Student: The target is an XRE family transcriptional regulator from Actinomycetes: MSKRVVTLRTPGDIGLALQQARLSQGLTQHDIAGQLGIPQSTVSEMESGKSTIYLRHLLEMARLSKLEISAEWDARAAAALDDSTGNSTDNSTDNAKQAHETRD

The starting nanobody binder, numbered sequentially, is: QVQLQESGGGLVQPGGSLRLSCAASGDVSSIIGVGWYRQSPGKQRELVATIFNTGLIEHVYSVKGRFTISRENAKNAWYLQMNSLKPEDTGVYYCHAQLTGGRHSWGQGTQVTVSS

Tutor: All structures and binding effects here are computed predictions, not measurements.

Student: The first trial puts lysine in place of Arg103, in the binder's CDR3 loop. What happens?

Tutor: Arg103 only grazes target Asn91. The replacement is predicted to be harmless but no gain, so the starting design remains the current lead. The binder shifts, with Lys103 resting against target Thr89 and binder Val60 leaving target Ser2.

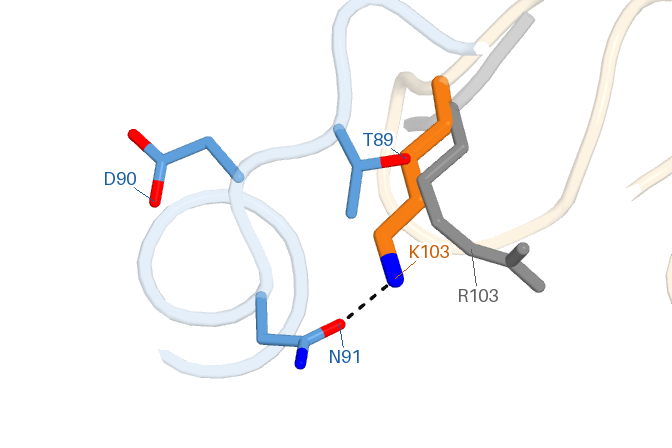
Lysine in place of Arg103 is shown near target Thr89, Asp90 and Asn91, with the old side chain gray, the new one orange and target residues blue. The close-ups each come from a single predicted structure, whose polar contacts are dashed; only those that persist from model to model count as bonds in the text.

Student: What about glutamine in place of Phe52 and threonine in place of His59, both in CDR2?

Tutor: Phe52 lies against target Leu16 and Gln20, while His59 touches target Val5 and shares a backbone hydrogen bond with it. The modelled interface deteriorates, and the binder cannot be placed reliably. Losing the aromatic surface may matter, but neither replacement is tested alone.

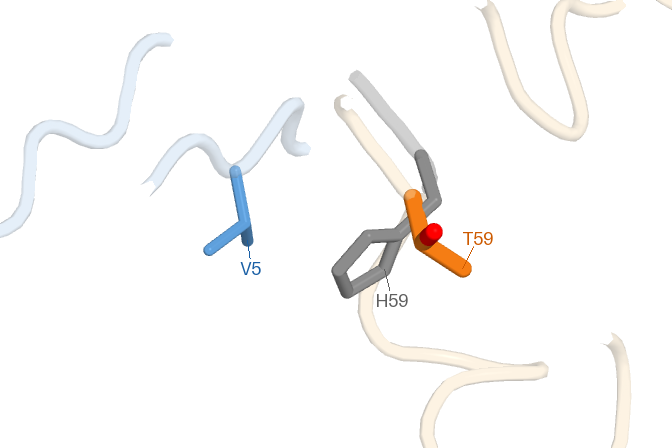
Threonine in place of His59 is shown beside target Val5.

Student: And aspartate in place of Glu58 in CDR2, with valine in place of Leu99 in CDR3?

Tutor: Glu58 contacts target Arg4, Val6 and Trp73, forming a salt bridge with the arginine; Leu99 has no consistent partner. The pair is predicted to be harmful. No dependable pose emerges, so it is only a guess that the shorter aspartate falls short of that patch.

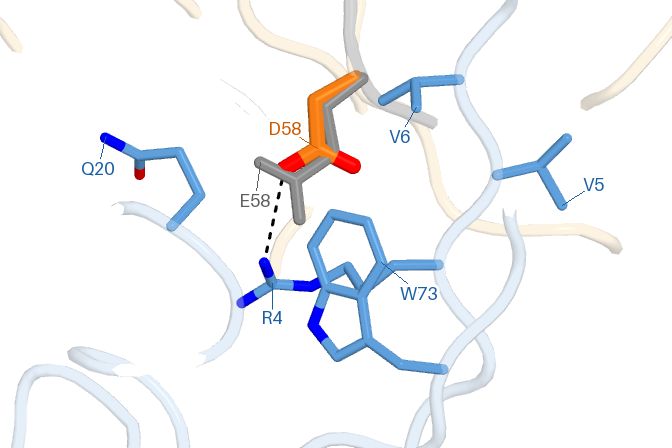
Aspartate in place of Glu58 is shown among target Arg4, Val6, Gln20 and Trp73.

Student: Suppose CDR3 takes threonine in place of Gly102 and leucine in place of Arg103?

Tutor: Gly102 makes no lasting contact, and Arg103 just brushes target Asn91. The modelled interface is about as good as before, and the current lead stays. In a shifted pose, Leu103 leans on Asn91 while Thr102 finds no regular partner. The positive charge at 103 appears dispensable.

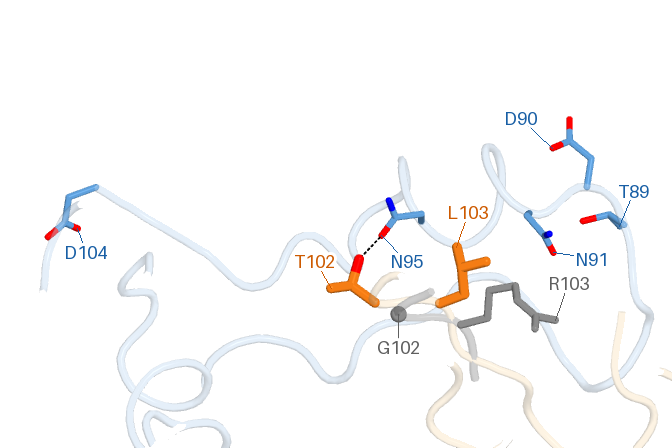
Threonine in place of Gly102 and leucine in place of Arg103 are shown with target Thr89, Asp90 and Asn91.

Student: What does alanine in place of Gly102 do alone?

Tutor: That glycine has no stable contact to lose. The predicted effect is neutral, and the replacement is not kept. The pose moves, bringing Ala102 lightly against target Thr89 and binder Arg45 onto target Leu81. Extra contacts do not necessarily make a better design.

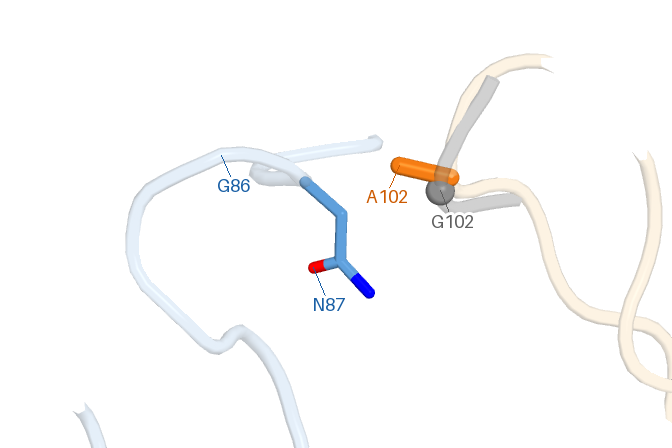
Alanine in place of Gly102 is shown near target Gly86 and Asn87.

Student: How does tyrosine in place of Glu58 fare?

Tutor: The glutamate pairs with target Arg4 and lies against target Val6 and Trp73. Tyrosine is predicted to be harmful, leaving the binder's placement uncertain. Its large, rigid ring may fit poorly among those side chains.

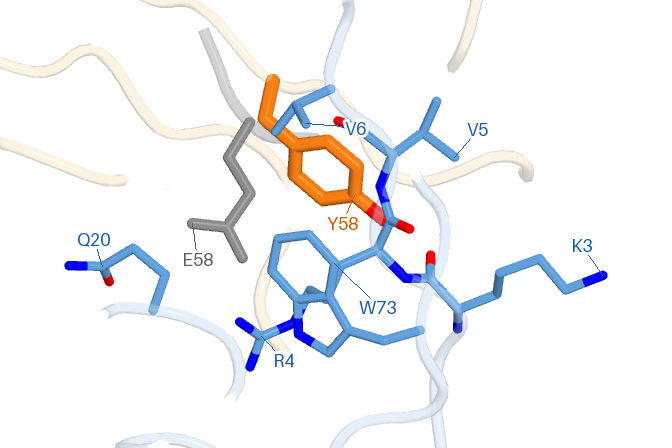
Tyrosine in place of Glu58 is shown among target Arg4, Val6, Gln20 and Trp73.

Student: And isoleucine in place of Glu58?

Tutor: This removes the same salt bridge to target Arg4. The modelled interface improves, and this design becomes the current lead. With the pose adjusted, Ile58 touches target Arg4, Val6 and Trp73 and adds Gln20. Valine and tryptophan offer a largely nonpolar surface, which probably suits a compact hydrophobic side chain better than a charge that must shed water.

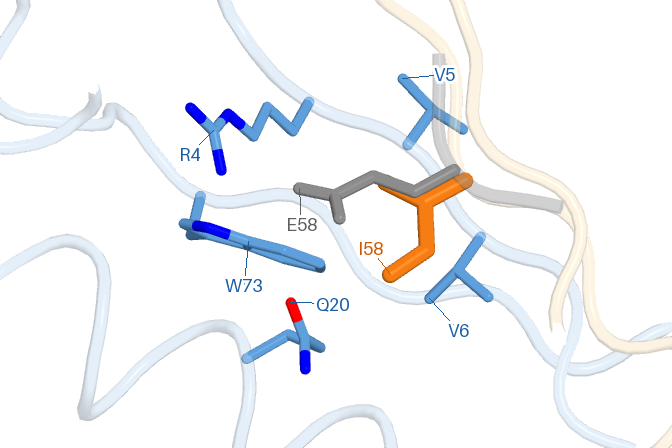
Isoleucine in place of Glu58 is shown among target Arg4, Val6, Gln20 and Trp73.

Student: What follows from asparagine in place of Ile58, with lysine in place of His104 in CDR3?

Tutor: Ile58 occupies the patch just described, while His104 skims target Asp83 and Ser88. The modelled interface deteriorates sharply, with no trustworthy pose. A polar amide would plausibly suit that patch badly, though the lysine may contribute.

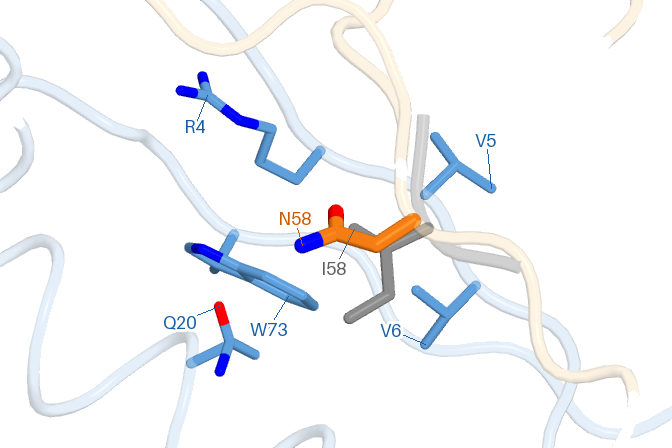
Asparagine in place of Ile58 is shown among target Arg4, Val6, Gln20 and Trp73.

Student: How about valine in place of Ile58, with arginine in place of Gln98 in CDR3?

Tutor: Ile58 holds the same contacts, and Gln98 hydrogen-bonds to target Gln20. Together the replacements are predicted to be very harmful, and the binder finds no convincing position. Valine may underfill the site, or arginine may crowd Gln20; this trial cannot separate the two.

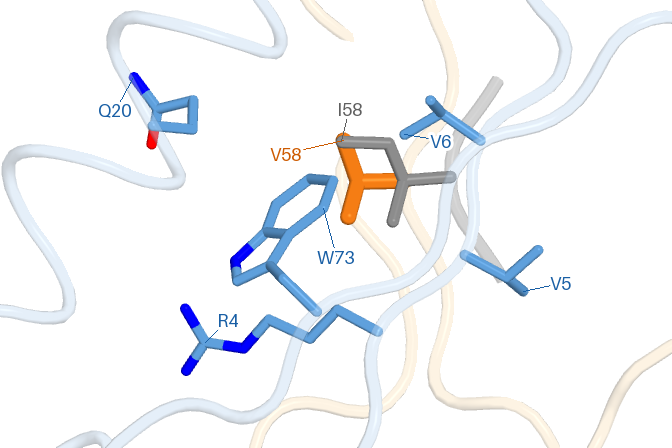
Valine in place of Ile58 is shown among target Arg4, Val6, Gln20 and Trp73.

Student: What of methionine in place of His59 and leucine in place of Gln98?

Tutor: His59 has its contact and backbone bond with target Val5, and Gln98 its bond to target Gln20. The pair is predicted to be helpful, and both join Ile58 in the current lead. Met59 keeps just the backbone bond, while Leu98 lies against target Leu81 and Asp82.

As the binder shifts, its Ile32 reaches target Asp83, and its Tyr37 trades packing against Leu81 for a hydrogen bond to that residue's backbone and contact with target Ala80. Binder Ile58 and Val60 leave target Arg4 and Ser2, respectively. A better grip on the loop around Leu81 may explain the gain, but neither replacement can be credited alone.

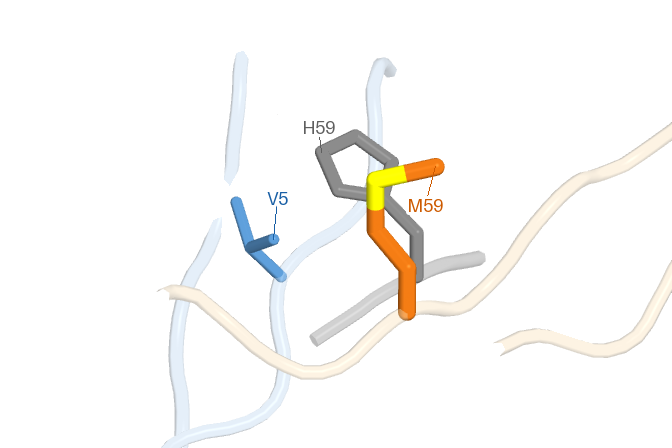
Methionine in place of His59 is shown beside target Val5.

Student: What happens with aspartate in place of Thr50, in CDR2?

Tutor: Thr50 sits against target Leu81. The modelled interface deteriorates greatly. Asp50 has no consistent partner, and although binder Ile58 regains target Arg4 in the altered pose, binder Ile32 and Tyr37 lose their hold on the target loop. A negative charge is probably unwelcome beside the nonpolar leucine, especially with target Asp82 and Asp83 just along the chain.

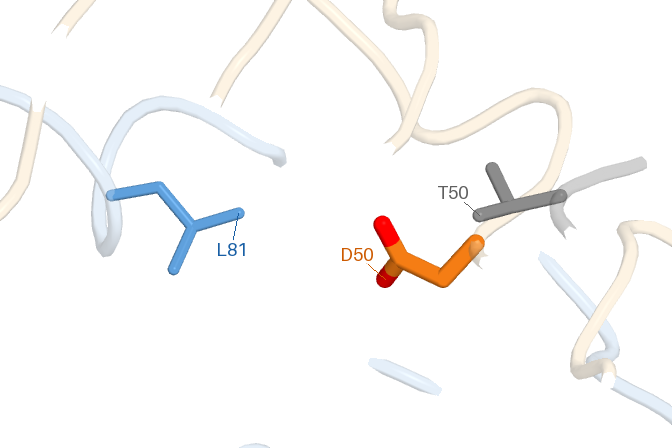
Aspartate in place of Thr50 is shown beside target Leu81.

Student: And tryptophan in place of Met59, with aspartate in place of Gly102?

Tutor: Met59 bonds through its backbone to target Val5, and Gly102 brushes target Asp82, Asp83 and Gly86. This combination is predicted to be strongly harmful. Trp59 retains the bond, but the pose changes and Asp102 ends up grazing target Gln19, Arg22 and Leu23. Binder Thr54 picks up target Leu16 and binder Ile58 regains Arg4, while Ile32 and Tyr37 again release the target loop. Repulsion between Asp102 and that acidic loop is plausible, though tryptophan's bulk could also matter.

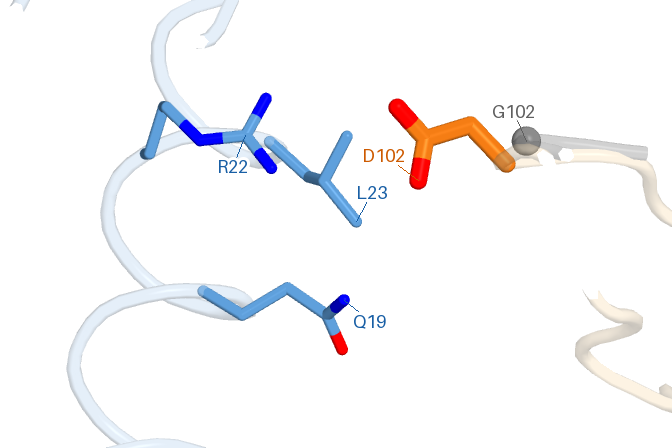
Aspartate in place of Gly102 is shown near target Gln19, Arg22 and Leu23.

Student: Suppose CDR3 gets arginine in place of Thr100 and serine in place of Gly102?

Tutor: Both old residues touch target Asp83 only lightly, the glycine also skimming Asp82 and Gly86. The modelled interface improves, so the current lead takes both. Ser102 hydrogen-bonds to target Asp82, binder Leu98 gains contact with Asp83, and Arg100 merely grazes that aspartate. A small hydrogen-bond donor and a nearby positive charge should each suit an acidic loop, but their shares are unknown.

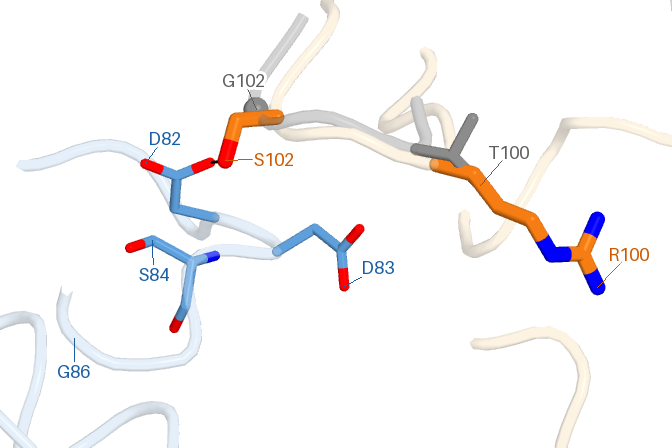
Arginine in place of Thr100 and serine in place of Gly102 are shown with target Asp82, Asp83, Ser84 and Gly86.

Student: What about leucine in place of Thr50 and glutamine in place of Leu99?

Tutor: Thr50 contacts target Leu81, and Leu99 just reaches target Asp83. The pair is predicted to be harmful. Both new residues keep those contacts, while binder Phe52 loses Leu81 and binder Ile58 regains target Arg4. The larger Leu50 may come between Phe52 and Leu81, though the contacts leave the cause unclear.

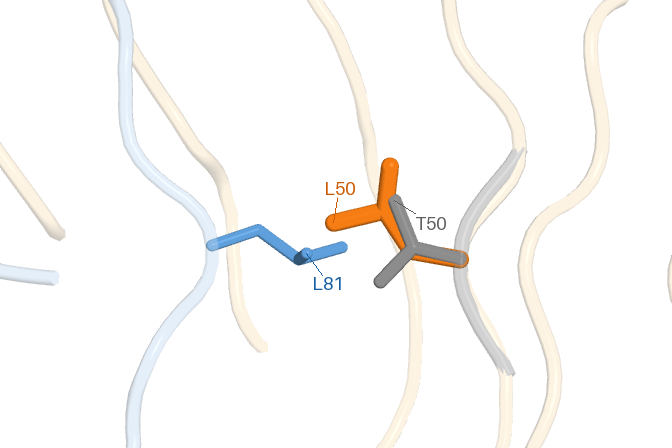
Leucine in place of Thr50 is shown beside target Leu81.

Student: How do tyrosine in place of Ile58 and lysine in place of Arg100 fare?

Tutor: Ile58 now nestles among target Val6, Gln20, Trp73 and Leu81, while Arg100 brushes target Asp83. The modelled interface deteriorates severely, and no reliable pose remains. Crowding by tyrosine would agree with its earlier solo trial, but the lysine cannot be cleared.

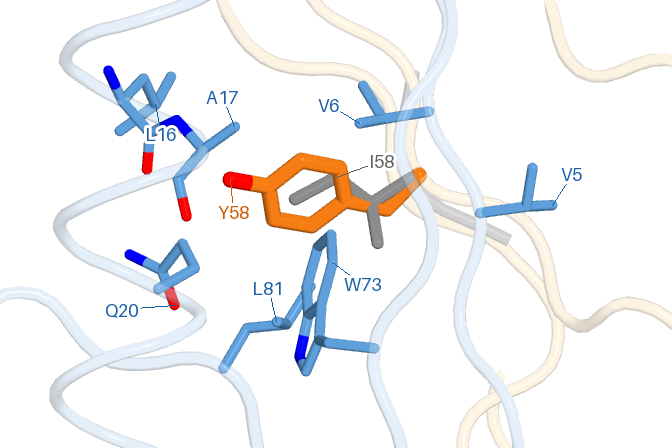
Tyrosine in place of Ile58 is shown among target Val6, Gln20, Trp73 and Leu81.

Student: And glutamate in place of Leu56, in CDR2?

Tutor: Leu56 rests against target Val6, Asp13 and Leu16. This single replacement is predicted to be very harmful, leaving the binder without a credible placement. It likely sacrifices hydrophobic packing while setting a negative charge beside Asp13.

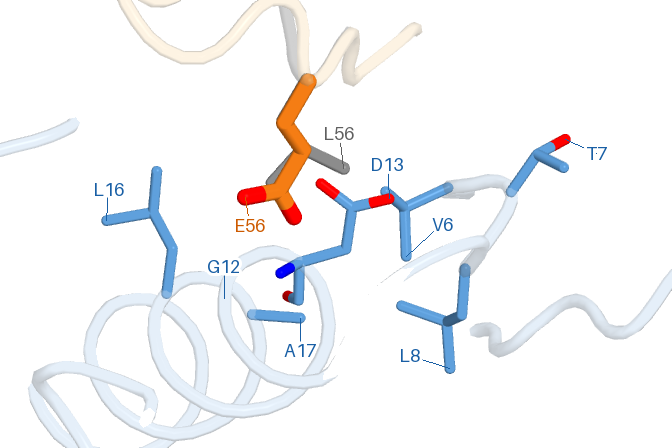
Glutamate in place of Leu56 is shown among target Val6, Asp13 and Leu16.

Student: What comes of lysine in place of Arg100 and tyrosine in place of Ser102?

Tutor: Arg100 lightly touches target Asp83, and Ser102 hydrogen-bonds to target Asp82. Here the modelled interface deteriorates. Lys100 keeps the light touch, while Tyr102 spreads over target Asp82, Asp83 and Ser84 without the hydrogen bond. That bond may be worth more than broad contact with a polar loop, although losing arginine could also count.

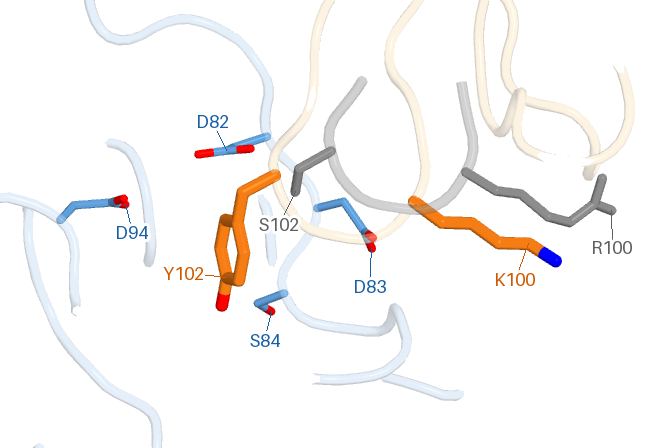
Lysine in place of Arg100 and tyrosine in place of Ser102 are shown with target Asp82, Asp83 and Ser84.

Student: Which design is best overall?

Tutor: The one carrying Ile58, Met59, Leu98, Arg100 and Ser102. Its modelled interface improves greatly on the starting design's, though the prediction is only moderately confident. Its sequence is: QVQLQESGGGLVQPGGSLRLSCAASGDVSSIIGVGWYRQSPGKQRELVATIFNTGLIIMVYSVKGRFTISRENAKNAWYLQMNSLKPEDTGVYYCHALLRGSRHSWGQGTQVTVSS

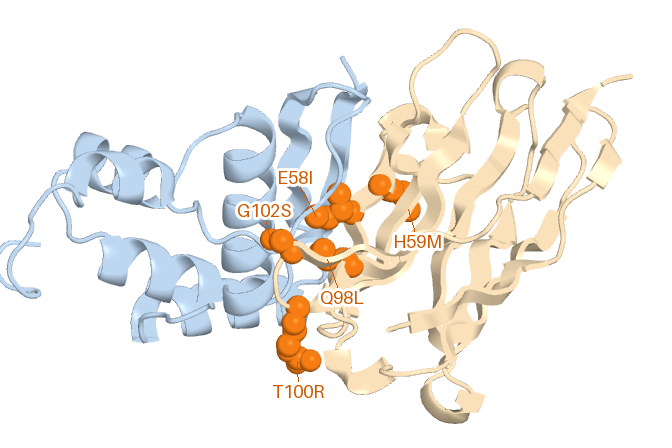
The whole complex is shown with the target pale blue, the binder pale orange and the side chains that differ from the start as orange spheres.

Student: So what does this target want from a binder?

Tutor: The predictions favor a hydrophobic CDR2 core, with binder Phe52, Leu56 and Ile58 covering the surface formed by target Val6, Leu16, Gln20, Trp73 and Leu81. Isoleucine does best of the residues tried at 58, and small, uncharged Thr50 suits the spot beside Leu81. Along one edge, binder Met59 and Tyr61 form backbone hydrogen bonds to target Val5 and Lys3.

At the target loop from Ala80 to Asp83, they favor binder Ile32, Tyr37 and Leu98 for packing, with hydrogen bonds from Tyr37, Ser102, His104 and the backbone of Gly101, and positive Arg100 nearby. Support for the replacements at 59, 98, 100 and 102 comes only from paired trials.

They disfavor acids at binder positions 50 and 56 and a bulky ring at 58. Less certainly, they also argue against short polar residues at 58, losing the ring at 52, and aspartate or tyrosine at 102.